# A helical minibinder on the PTS sugar transporter subunit IIB, replacement by replacement

Target, PTS sugar transporter subunit IIB from Bacillota: MKTILVACGAGVASSVLINNALQELLRRNKLEAKVISCRISQIDRYLPTADMVITTAALQGSCSKPVVQGTALVTGIGAEKLERHILQLVQGDEMPL

Starting minibinder: DIRILKTIKNILILILDFFGENEDLRNLLNLTDKYIEKGISSKEVFEDLFKRIEKALNKIKKSTPDPEQVEAYKELLREARREARNA

The predicted pose of the binder on its target:
């Protein structure tokens, strides 16, 4: 079971929207994942326990885990490509080292 | 189409969550909520909202350490505007 870290701005509303969309995507595909929400500034704190990151920020630099831009989950624009990418990461066997 | 208003609402939520409270954007969110509640949707309403959100983003760009995020939201807004014209 994969752990997904959802990193949003300081507000609660975008976190709720992303979490709701993510849970519905998982349910539709009969998949389970643990979802942890945090602020963008807290990503490093939770990263060791996460298998992937969904964020709303334009992050720079490298991350040791896959990072996905989650804005399409909120807006619906381009959501199909994003949803496929998320499902691939949730269902992926192993990440290359 | 009411879906466009919901998309606009969600874009405003994203912007406010990232950049923090902004009186202009909060007022636009409240206005968008009123349009949704009353079932008011028209091409003129969408264009007005898009223009006012973009204007607010341009003001934020002048004072933010994250101008790249402003451009990312402006691009998202342009995609939503394109969707509204095709609806």
């Amino acid at each position: 079971m994969k752990t997904i870290l959802v990193a949003c701005g300081a507000g609660v509303a975008s976190s709720v929207l992303i979490n709701n969309a993510l849970q519905e995507l998982l349910r539709r595909n009969k998949l389970e994942a643990k979802v942890i929400s945090c602020r963008i500034s807290q990503i490093d704190r939770y990263l060791p326990t996460a298998d992937m990151v969904i964020t709303t920020a334009a992050l720079q630099g490298s991350c040791s885990k896959p990072v996905v831009q989650g804005t399409a989950l909120v807006t619906g624009i381009g959501a199909e490509k994003l949803e496929r990418h998320i499902l691939q990461l949730v269902q992926g066997d192993e990440m290359p080292l | 189409d009411i879906r466009i208003l919901k998309t606009i609402k969600n874009i405003l939520i994203l912007i406010l969550d990232f950049f923090g409270e902004n009186e202009d954007l909060r007022n636009l969110l409240n206005l968008t909520d009123k349009y949704i509640e009353k079932g008011i949707s028209s091409k003129e309403v969408f264009e007005d909202l898009f223009k006012r959100i973009e204007k607010a983003l341009n003001k934020i760009k002048k004072s933010t350490p994250d101008p790249e995020q402003v451009e990312a939201y402006k691009e998202l807004l342009r995609e939503a505007r394109r969707e509204a014209r095709n609806a």

Nothing here was measured; the structures and the effects on binding are all computed predictions.

## Helix 1 beside the target's Gly9–Ser14 segment

The first variant carried Asp17→Leu in the binder's helix 1, and its predicted affinity for the target decreased. In the baseline, the Asp17 side chain hydrogen-bonded to the backbone and side chain of target Ser14, while its own backbone bonded to that of target Ala10. The new pose was too uncertain to read contacts from. Leucine's side chain cannot form hydrogen bonds, which probably explains the loss. The baseline kept Asp17.

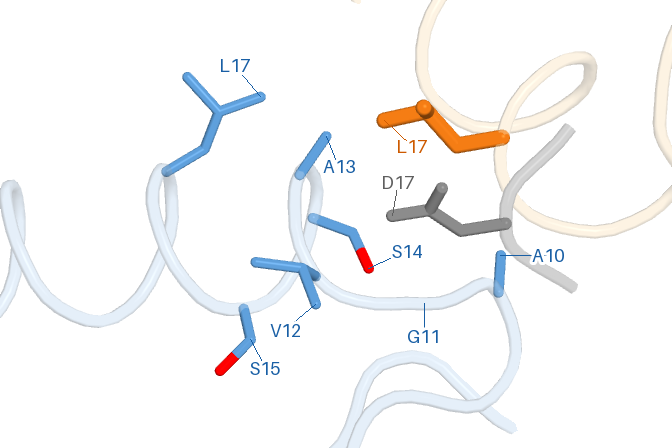
Close-up of binder Asp17→Leu, old side chain gray and new one orange, with target residues Ala10, Gly11, Val12, Ala13, Ser14, Ser15 and Leu17 in blue. Only one of the repeated predictions is pictured each time, with dashes for its possible hydrogen bonds; the discussion ignores those that don't recur across predictions.

## Both helices around Thr56–Ala58 and Val74–Ile77

The next variant paired Leu14→Met in helix 1 with Glu79→Phe in helix 4, and the predicted effect on binding was detrimental. Leu14 had rested against target Thr56, Thr71 and Val74, and Glu79 against target Ile77. Neither new side chain could be placed reliably. Methionine is hydrophobic too, so polarity does not explain a loss at position 14, and the contacts cannot apportion blame. The baseline was unchanged.

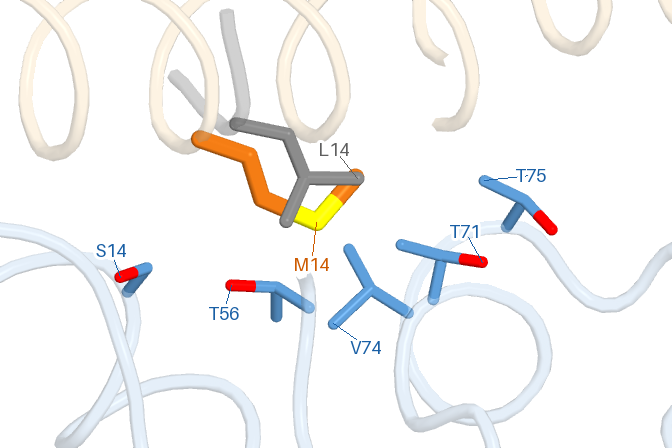
Close-up of binder Leu14→Met with target residues Ser14, Thr56, Thr71, Val74 and Thr75.

Gln69→Tyr and Glu79→Asp, both in helix 4, were then checked in silico; together they looked like a binder downgrade. The Gln69 side chain had hydrogen-bonded to the backbone of target Thr56 and Ala58 while lying against Ala57. No dependable contacts could be read for Tyr69 or Asp79. A bulky aromatic ring may have been a poor substitute for a slim amide here, though the Asp79 replacement could also have contributed. Gln69 and Glu79 stayed in the baseline.

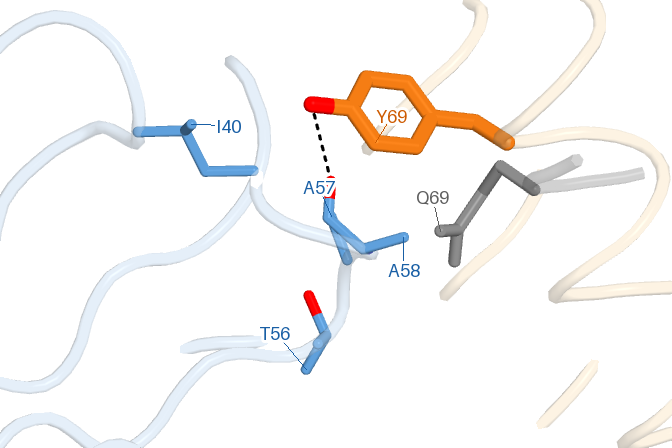
Close-up of binder Gln69→Tyr with target residues Ile40, Thr56, Ala57 and Ala58.

A four-part variant combined Ile13→Phe, Leu14→Gln, Leu76→Asn and Glu79→Tyr, which left the binder weaker by prediction. Ile13 had sat against target Ala13 and Leu17, Leu14 against Thr56, Thr71 and Val74, Leu76 against Thr75, and Glu79 against Ile77. The replacements' own contacts could not be resolved. Polar Gln14 was probably a poor match for Val74, but four simultaneous changes hide each one's share. None was carried forward.

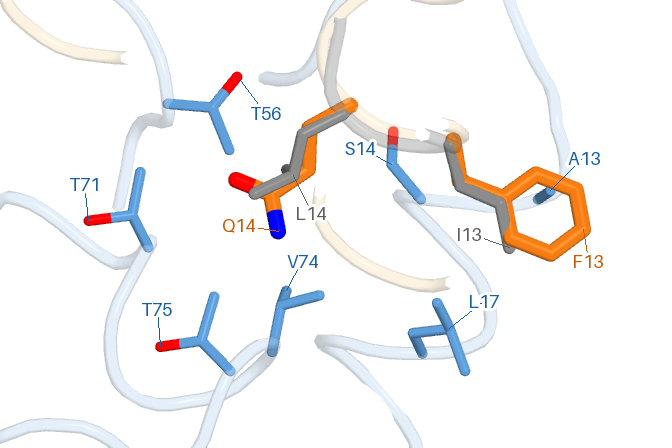
Close-up of binder Ile13→Phe and Leu14→Gln, the variant laid onto the earlier design's pose, with target residues Ala13, Ser14, Leu17, Thr56, Thr71, Val74 and Thr75.

Leu14→Tyr together with Glu68→Ile seemed, in the predictions, to diminish affinity. Leu14 had filled the space beside target Thr56, Thr71 and Val74, while Glu68 in helix 4 had hydrogen-bonded to target Gln60. The variant's pose was again too uncertain to show what replaced those contacts. Tyrosine's larger, partly polar side chain may have fitted poorly where leucine had been, but the pairing leaves this open. The baseline retained Leu14 and Glu68.

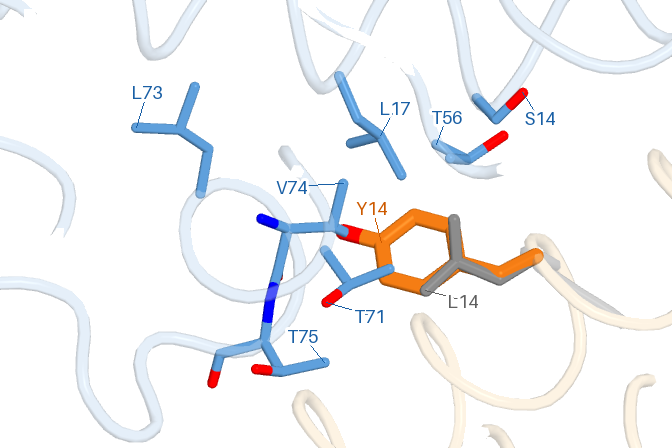
Close-up of binder Leu14→Tyr, the variant laid onto the earlier design's pose, with target residues Ser14, Leu17, Thr56, Thr71, Leu73, Val74 and Thr75.

## Helix 2, away from the contact surface

With Asp24→Glu in helix 2, the variant's predicted affinity for the target was maintained. Asp24 had no lasting contact with the target, and the pose gave no reliable one for Glu24. Exchanging one acidic residue for another at a site without contacts would be expected to matter little. The baseline kept Asp24.

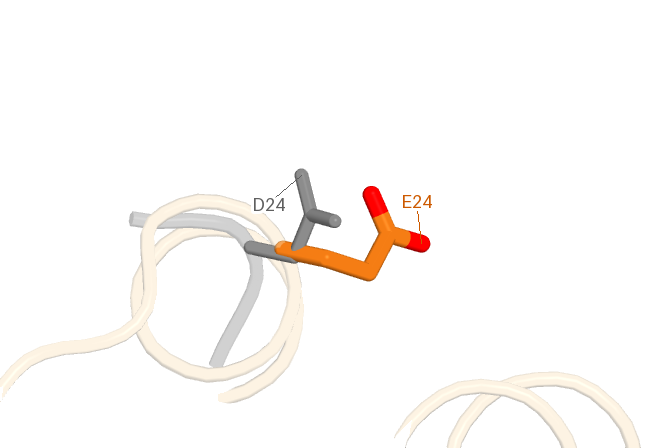
Close-up of binder Asp24→Glu, with no target residue close enough to be drawn.

## Helix 4 along the Thr56–Gln60 loop

The predicted effect of Gln69→Asn with Glu79→Gln on binding was favorable, and both replacements entered the baseline. The shorter Asn69 side chain still hydrogen-bonded to the backbone of target Ala58, though no longer to that of Thr56, and Gln79 stayed against target Ile77. Elsewhere, binder Phe18 reached Thr56, and the Tyr73 side chain gained a hydrogen bond to its backbone. An uncharged Gln79 may have suited hydrophobic Ile77 better than glutamate, but neither replacement was tested alone.

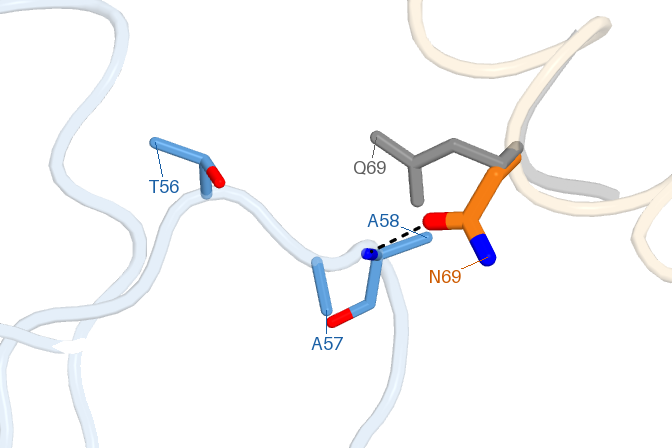
Close-up of binder Gln69→Asn with target residues Thr56, Ala57 and Ala58.

Asn10→Tyr in helix 1 and Gln79→Ile in helix 4, checked in silico, looked like a wash. Asn10 had hydrogen-bonded to the backbone of target Val74; Tyr10 instead lay against Leu17 and Val74. Ile79 made only slight contact with Ile77, and binder Ile13 and Glu83 lost contacts of their own. The new aromatic contact may have offset some of these losses. The baseline kept Asn10 and Gln79.

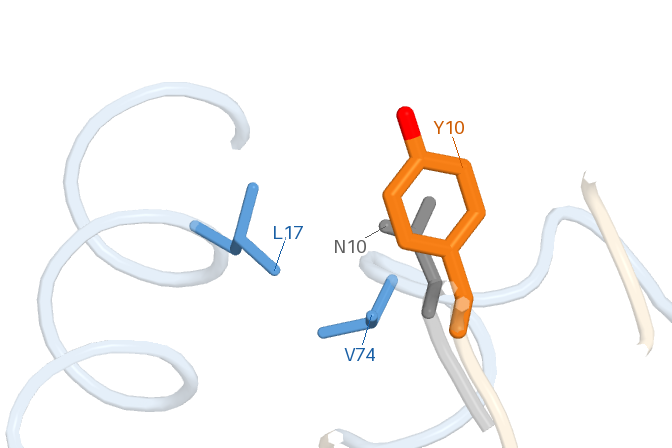
Close-up of binder Asn10→Tyr with target residues Leu17 and Val74.

Ala72→Leu, a single replacement in helix 4, left a stronger binder by prediction and joined the baseline. Ala72 had only grazed target Ala58, whereas Leu72 settled against target Ala57 and Gln69. Binder Leu76 also reached target Thr71, while Phe18 lost Thr56 and Asn69 no longer lay against Ala58. The larger hydrophobic side chain probably covered this small-residue surface better, and here the gain belongs to one replacement.

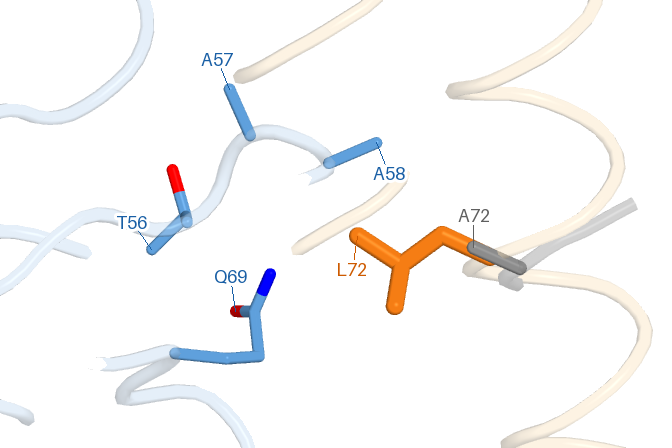
Close-up of binder Ala72→Leu with target residues Thr56, Ala57, Ala58 and Gln69.

Lys6→Arg, Lys61→Gly, Glu68→Ala and Leu76→Val, made together, seemed to enhance affinity in the predictions, and all four were carried forward. Positions 6 and 61 touched nothing on the target before or after. Ala68 gave up the hydrogen bond to target Gln60 for light contact with Ala58 and Gln60, and Val76 made only light contact with Thr71 and Thr75. Meanwhile binder Phe18 regained Thr56, Leu72 reached Ala58 and Tyr73 met Thr71. Slimmer side chains at 68 and 76 may have let these neighbors sit closer, but no single replacement can claim the gain.

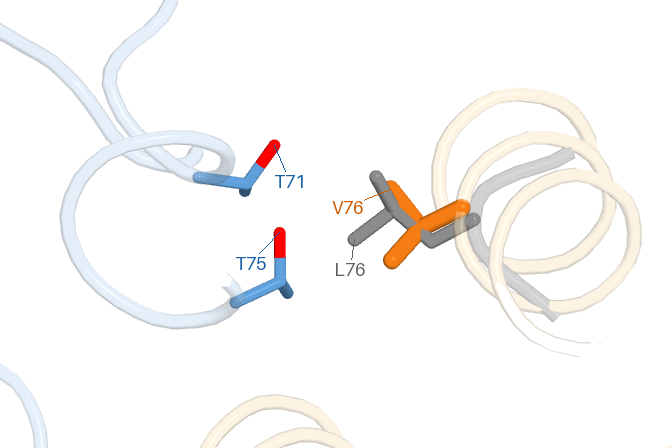
Close-up of binder Leu76→Val with target residues Thr71 and Thr75.

## Helix 1, from its outer face to Thr71 and Val74

For Ile4→Met near the start of helix 1, the variant's predicted affinity was maintained. Neither side chain had a lasting contact with the target. One hydrophobic residue had replaced another away from the interface, consistent with the lack of effect. Ile4 stayed in the baseline.

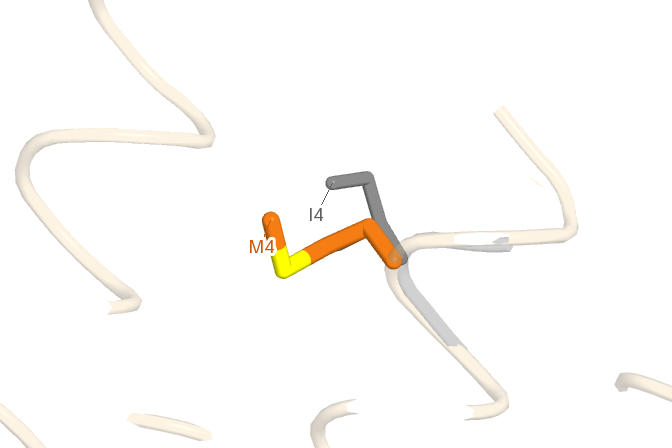
Close-up of binder Ile4→Met, with no target residue close enough to be drawn.

The predicted effect of Asn10→Asp with Leu14→Ala was strongly detrimental, a large drop from the baseline. Asn10 had rested against target Val74, and Leu14 against Thr71 and Val74. The variant's contacts could not be read with confidence. Alanine is too small to cover what leucine covered, which may account for part of the loss, while the new charge at position 10 may also have hurt. Both original residues were kept.

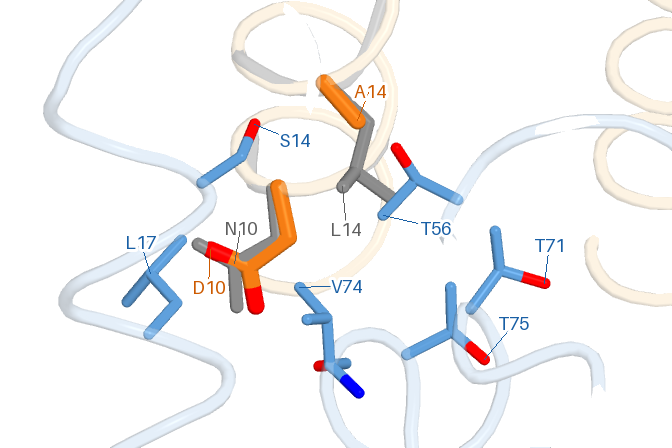
Close-up of binder Asn10→Asp and Leu14→Ala, the variant laid onto the earlier design's pose, with target residues Ser14, Leu17, Thr56, Thr71, Val74 and Thr75.

## The edge at Thr75 and Ile77

Ala80→Ile in helix 4, checked in silico, looked like a binder downgrade. Ala80 had only brushed target Ile77, and Ile80 rested firmly against both Thr75 and Ile77. Yet binder Leu14 moved from Thr71 to Ser14, and Phe18 lost Thr56. The added bulk may have disturbed contacts elsewhere that were worth more than the new ones. Ala80 remained in the baseline.

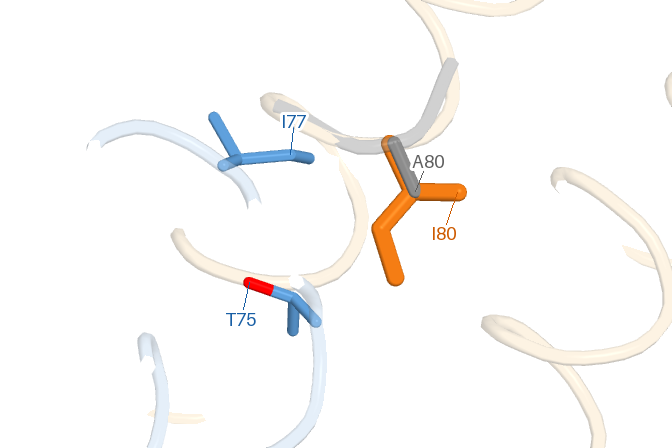
Close-up of binder Ala80→Ile with target residues Thr75 and Ile77.

Thr7→Ala in helix 1 with Lys59→Asp in helix 3 left an equally good binder by prediction. Thr7 had lightly touched target Thr75 and Ile77; Ala7 kept to Ile77. Position 59 had no lasting target contact with either residue. Binder Val76 gained Thr71 as Phe18 lost Thr56. Small Ala7 could still meet Ile77, which may be why little changed. The baseline kept Thr7 and Lys59.

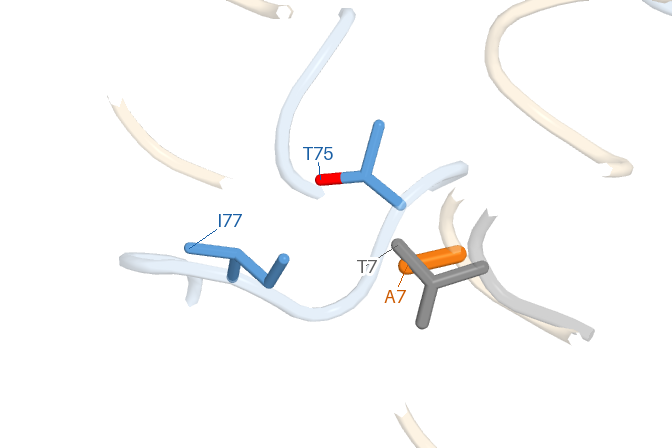
Close-up of binder Thr7→Ala with target residues Thr75 and Ile77.

Thr7→Glu and Asp17→Glu, both in helix 1, seemed to diminish affinity in the predictions. Glu17 kept the hydrogen bonds Asp17 had made to target Ala10, Ala13 and Ser14, and Glu7 lay against Ile77. However, binder Ile13 lost its contacts with target Ala13 and Leu17. The longer acid at position 17 may have crowded this region, although Glu7 could also have contributed. The baseline kept Thr7 and Asp17.

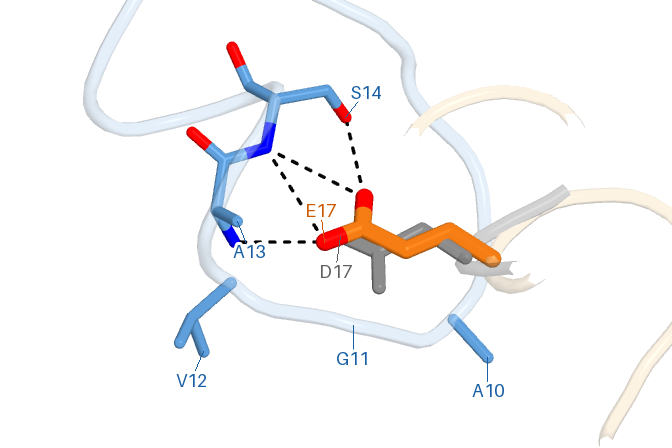
Close-up of binder Asp17→Glu with target residues Ala10, Gly11, Val12, Ala13 and Ser14.

For Gln79→Asn with Ala80→Met in helix 4, predicted affinity for the target decreased. Asn79 touched target Ile77 as lightly as Gln79 had, while Met80 gained firm contact with Thr75 and Ile77. Binder Leu14 again traded Thr71 for Ser14, and Phe18 again lost Thr56. Extra bulk at position 80 may have cost more than it gained, with Asn79's part unresolved. Neither replacement was kept.

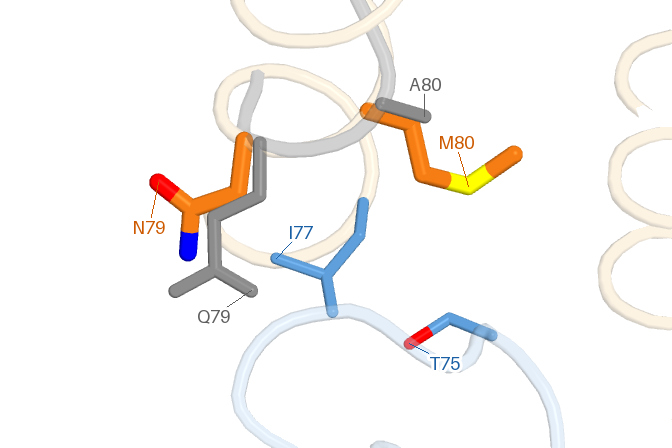
Close-up of binder Gln79→Asn and Ala80→Met with target residues Thr75 and Ile77.

The predicted effect of Asn10→Gly with Ile11→Val in helix 1 was favorable, and both entered the baseline. Contact from these positions thinned: Gly10 only skimmed target Val74 and Thr75, and Val11 only skimmed Thr75. Around them, binder Thr7 settled against Ile77, Ala68 against Gln60, and the Asp17 backbone bonded to that of Gly11. Smaller side chains may have allowed a closer fit, but the two replacements were not separated.

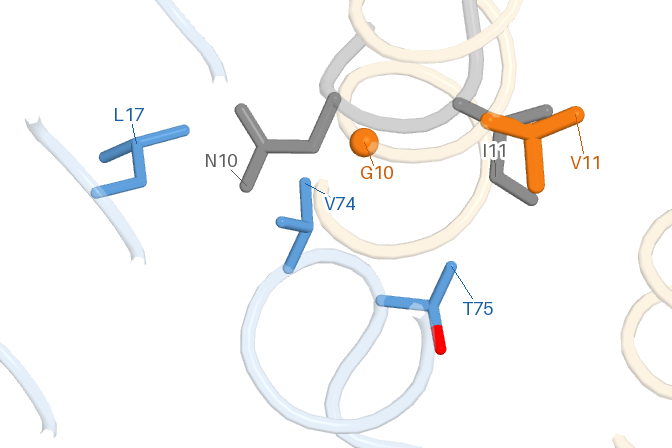
Close-up of binder Asn10→Gly and Ile11→Val with target residues Leu17, Val74 and Thr75.

That variant was the best of the run, and its predicted binding was far better than the starting design's. It carried Lys6→Arg, Asn10→Gly, Ile11→Val, Lys61→Gly, Glu68→Ala, Gln69→Asn, Ala72→Leu, Leu76→Val and Glu79→Gln.

Final minibinder: DIRILRTIKGVLILILDFFGENEDLRNLLNLTDKYIEKGISSKEVFEDLFKRIEKALNKIGKSTPDPANVELYKEVLRQARREARNA

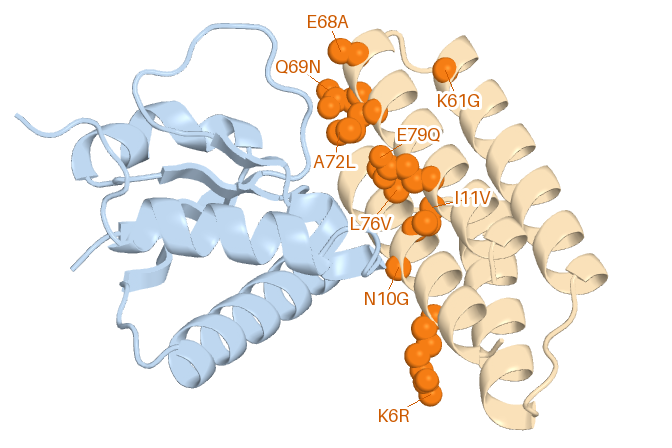
The whole final complex, target pale blue and binder pale orange, with the side chains that differ from the start shown as orange spheres.

## What the predictions favor on this surface

The predictions favor an aspartate at binder position 17, facing the target's Gly9–Ser14 segment. Leucine alone was worse there, and glutamate was worse alongside Thr7→Glu. Beside it, they favor leucine at 14 against Thr71 and Val74: methionine, glutamine, tyrosine and alanine all accompanied losses, though never as lone changes. Isoleucine at 13 served target Ala13 and Leu17; phenylalanine was tried only within a losing group.

Against the Thr56–Ala58 loop, the clearest lesson is leucine at 72, which helped on its own. Asparagine at 69 kept a side-chain hydrogen bond to the Ala58 backbone and arrived with a gain, whereas tyrosine arrived with a loss. Alanine at 68 and valine at 76 also came with a gain, but only as part of a group.

Near Thr75 and Ile77, small residues appear to suit positions 10 and 80. Glycine at 10 came with an improvement, tyrosine there was neutral in a pair, and aspartate came with a large loss. Isoleucine at 80 was worse by itself despite gaining contacts, and methionine was worse in a pair. Glutamine at 79 is a reasonable choice, though not an isolated one. Overall, the predictions advise against removing the acid at 17, replacing leucine at 14, or adding bulk at 80 merely to gain local contact.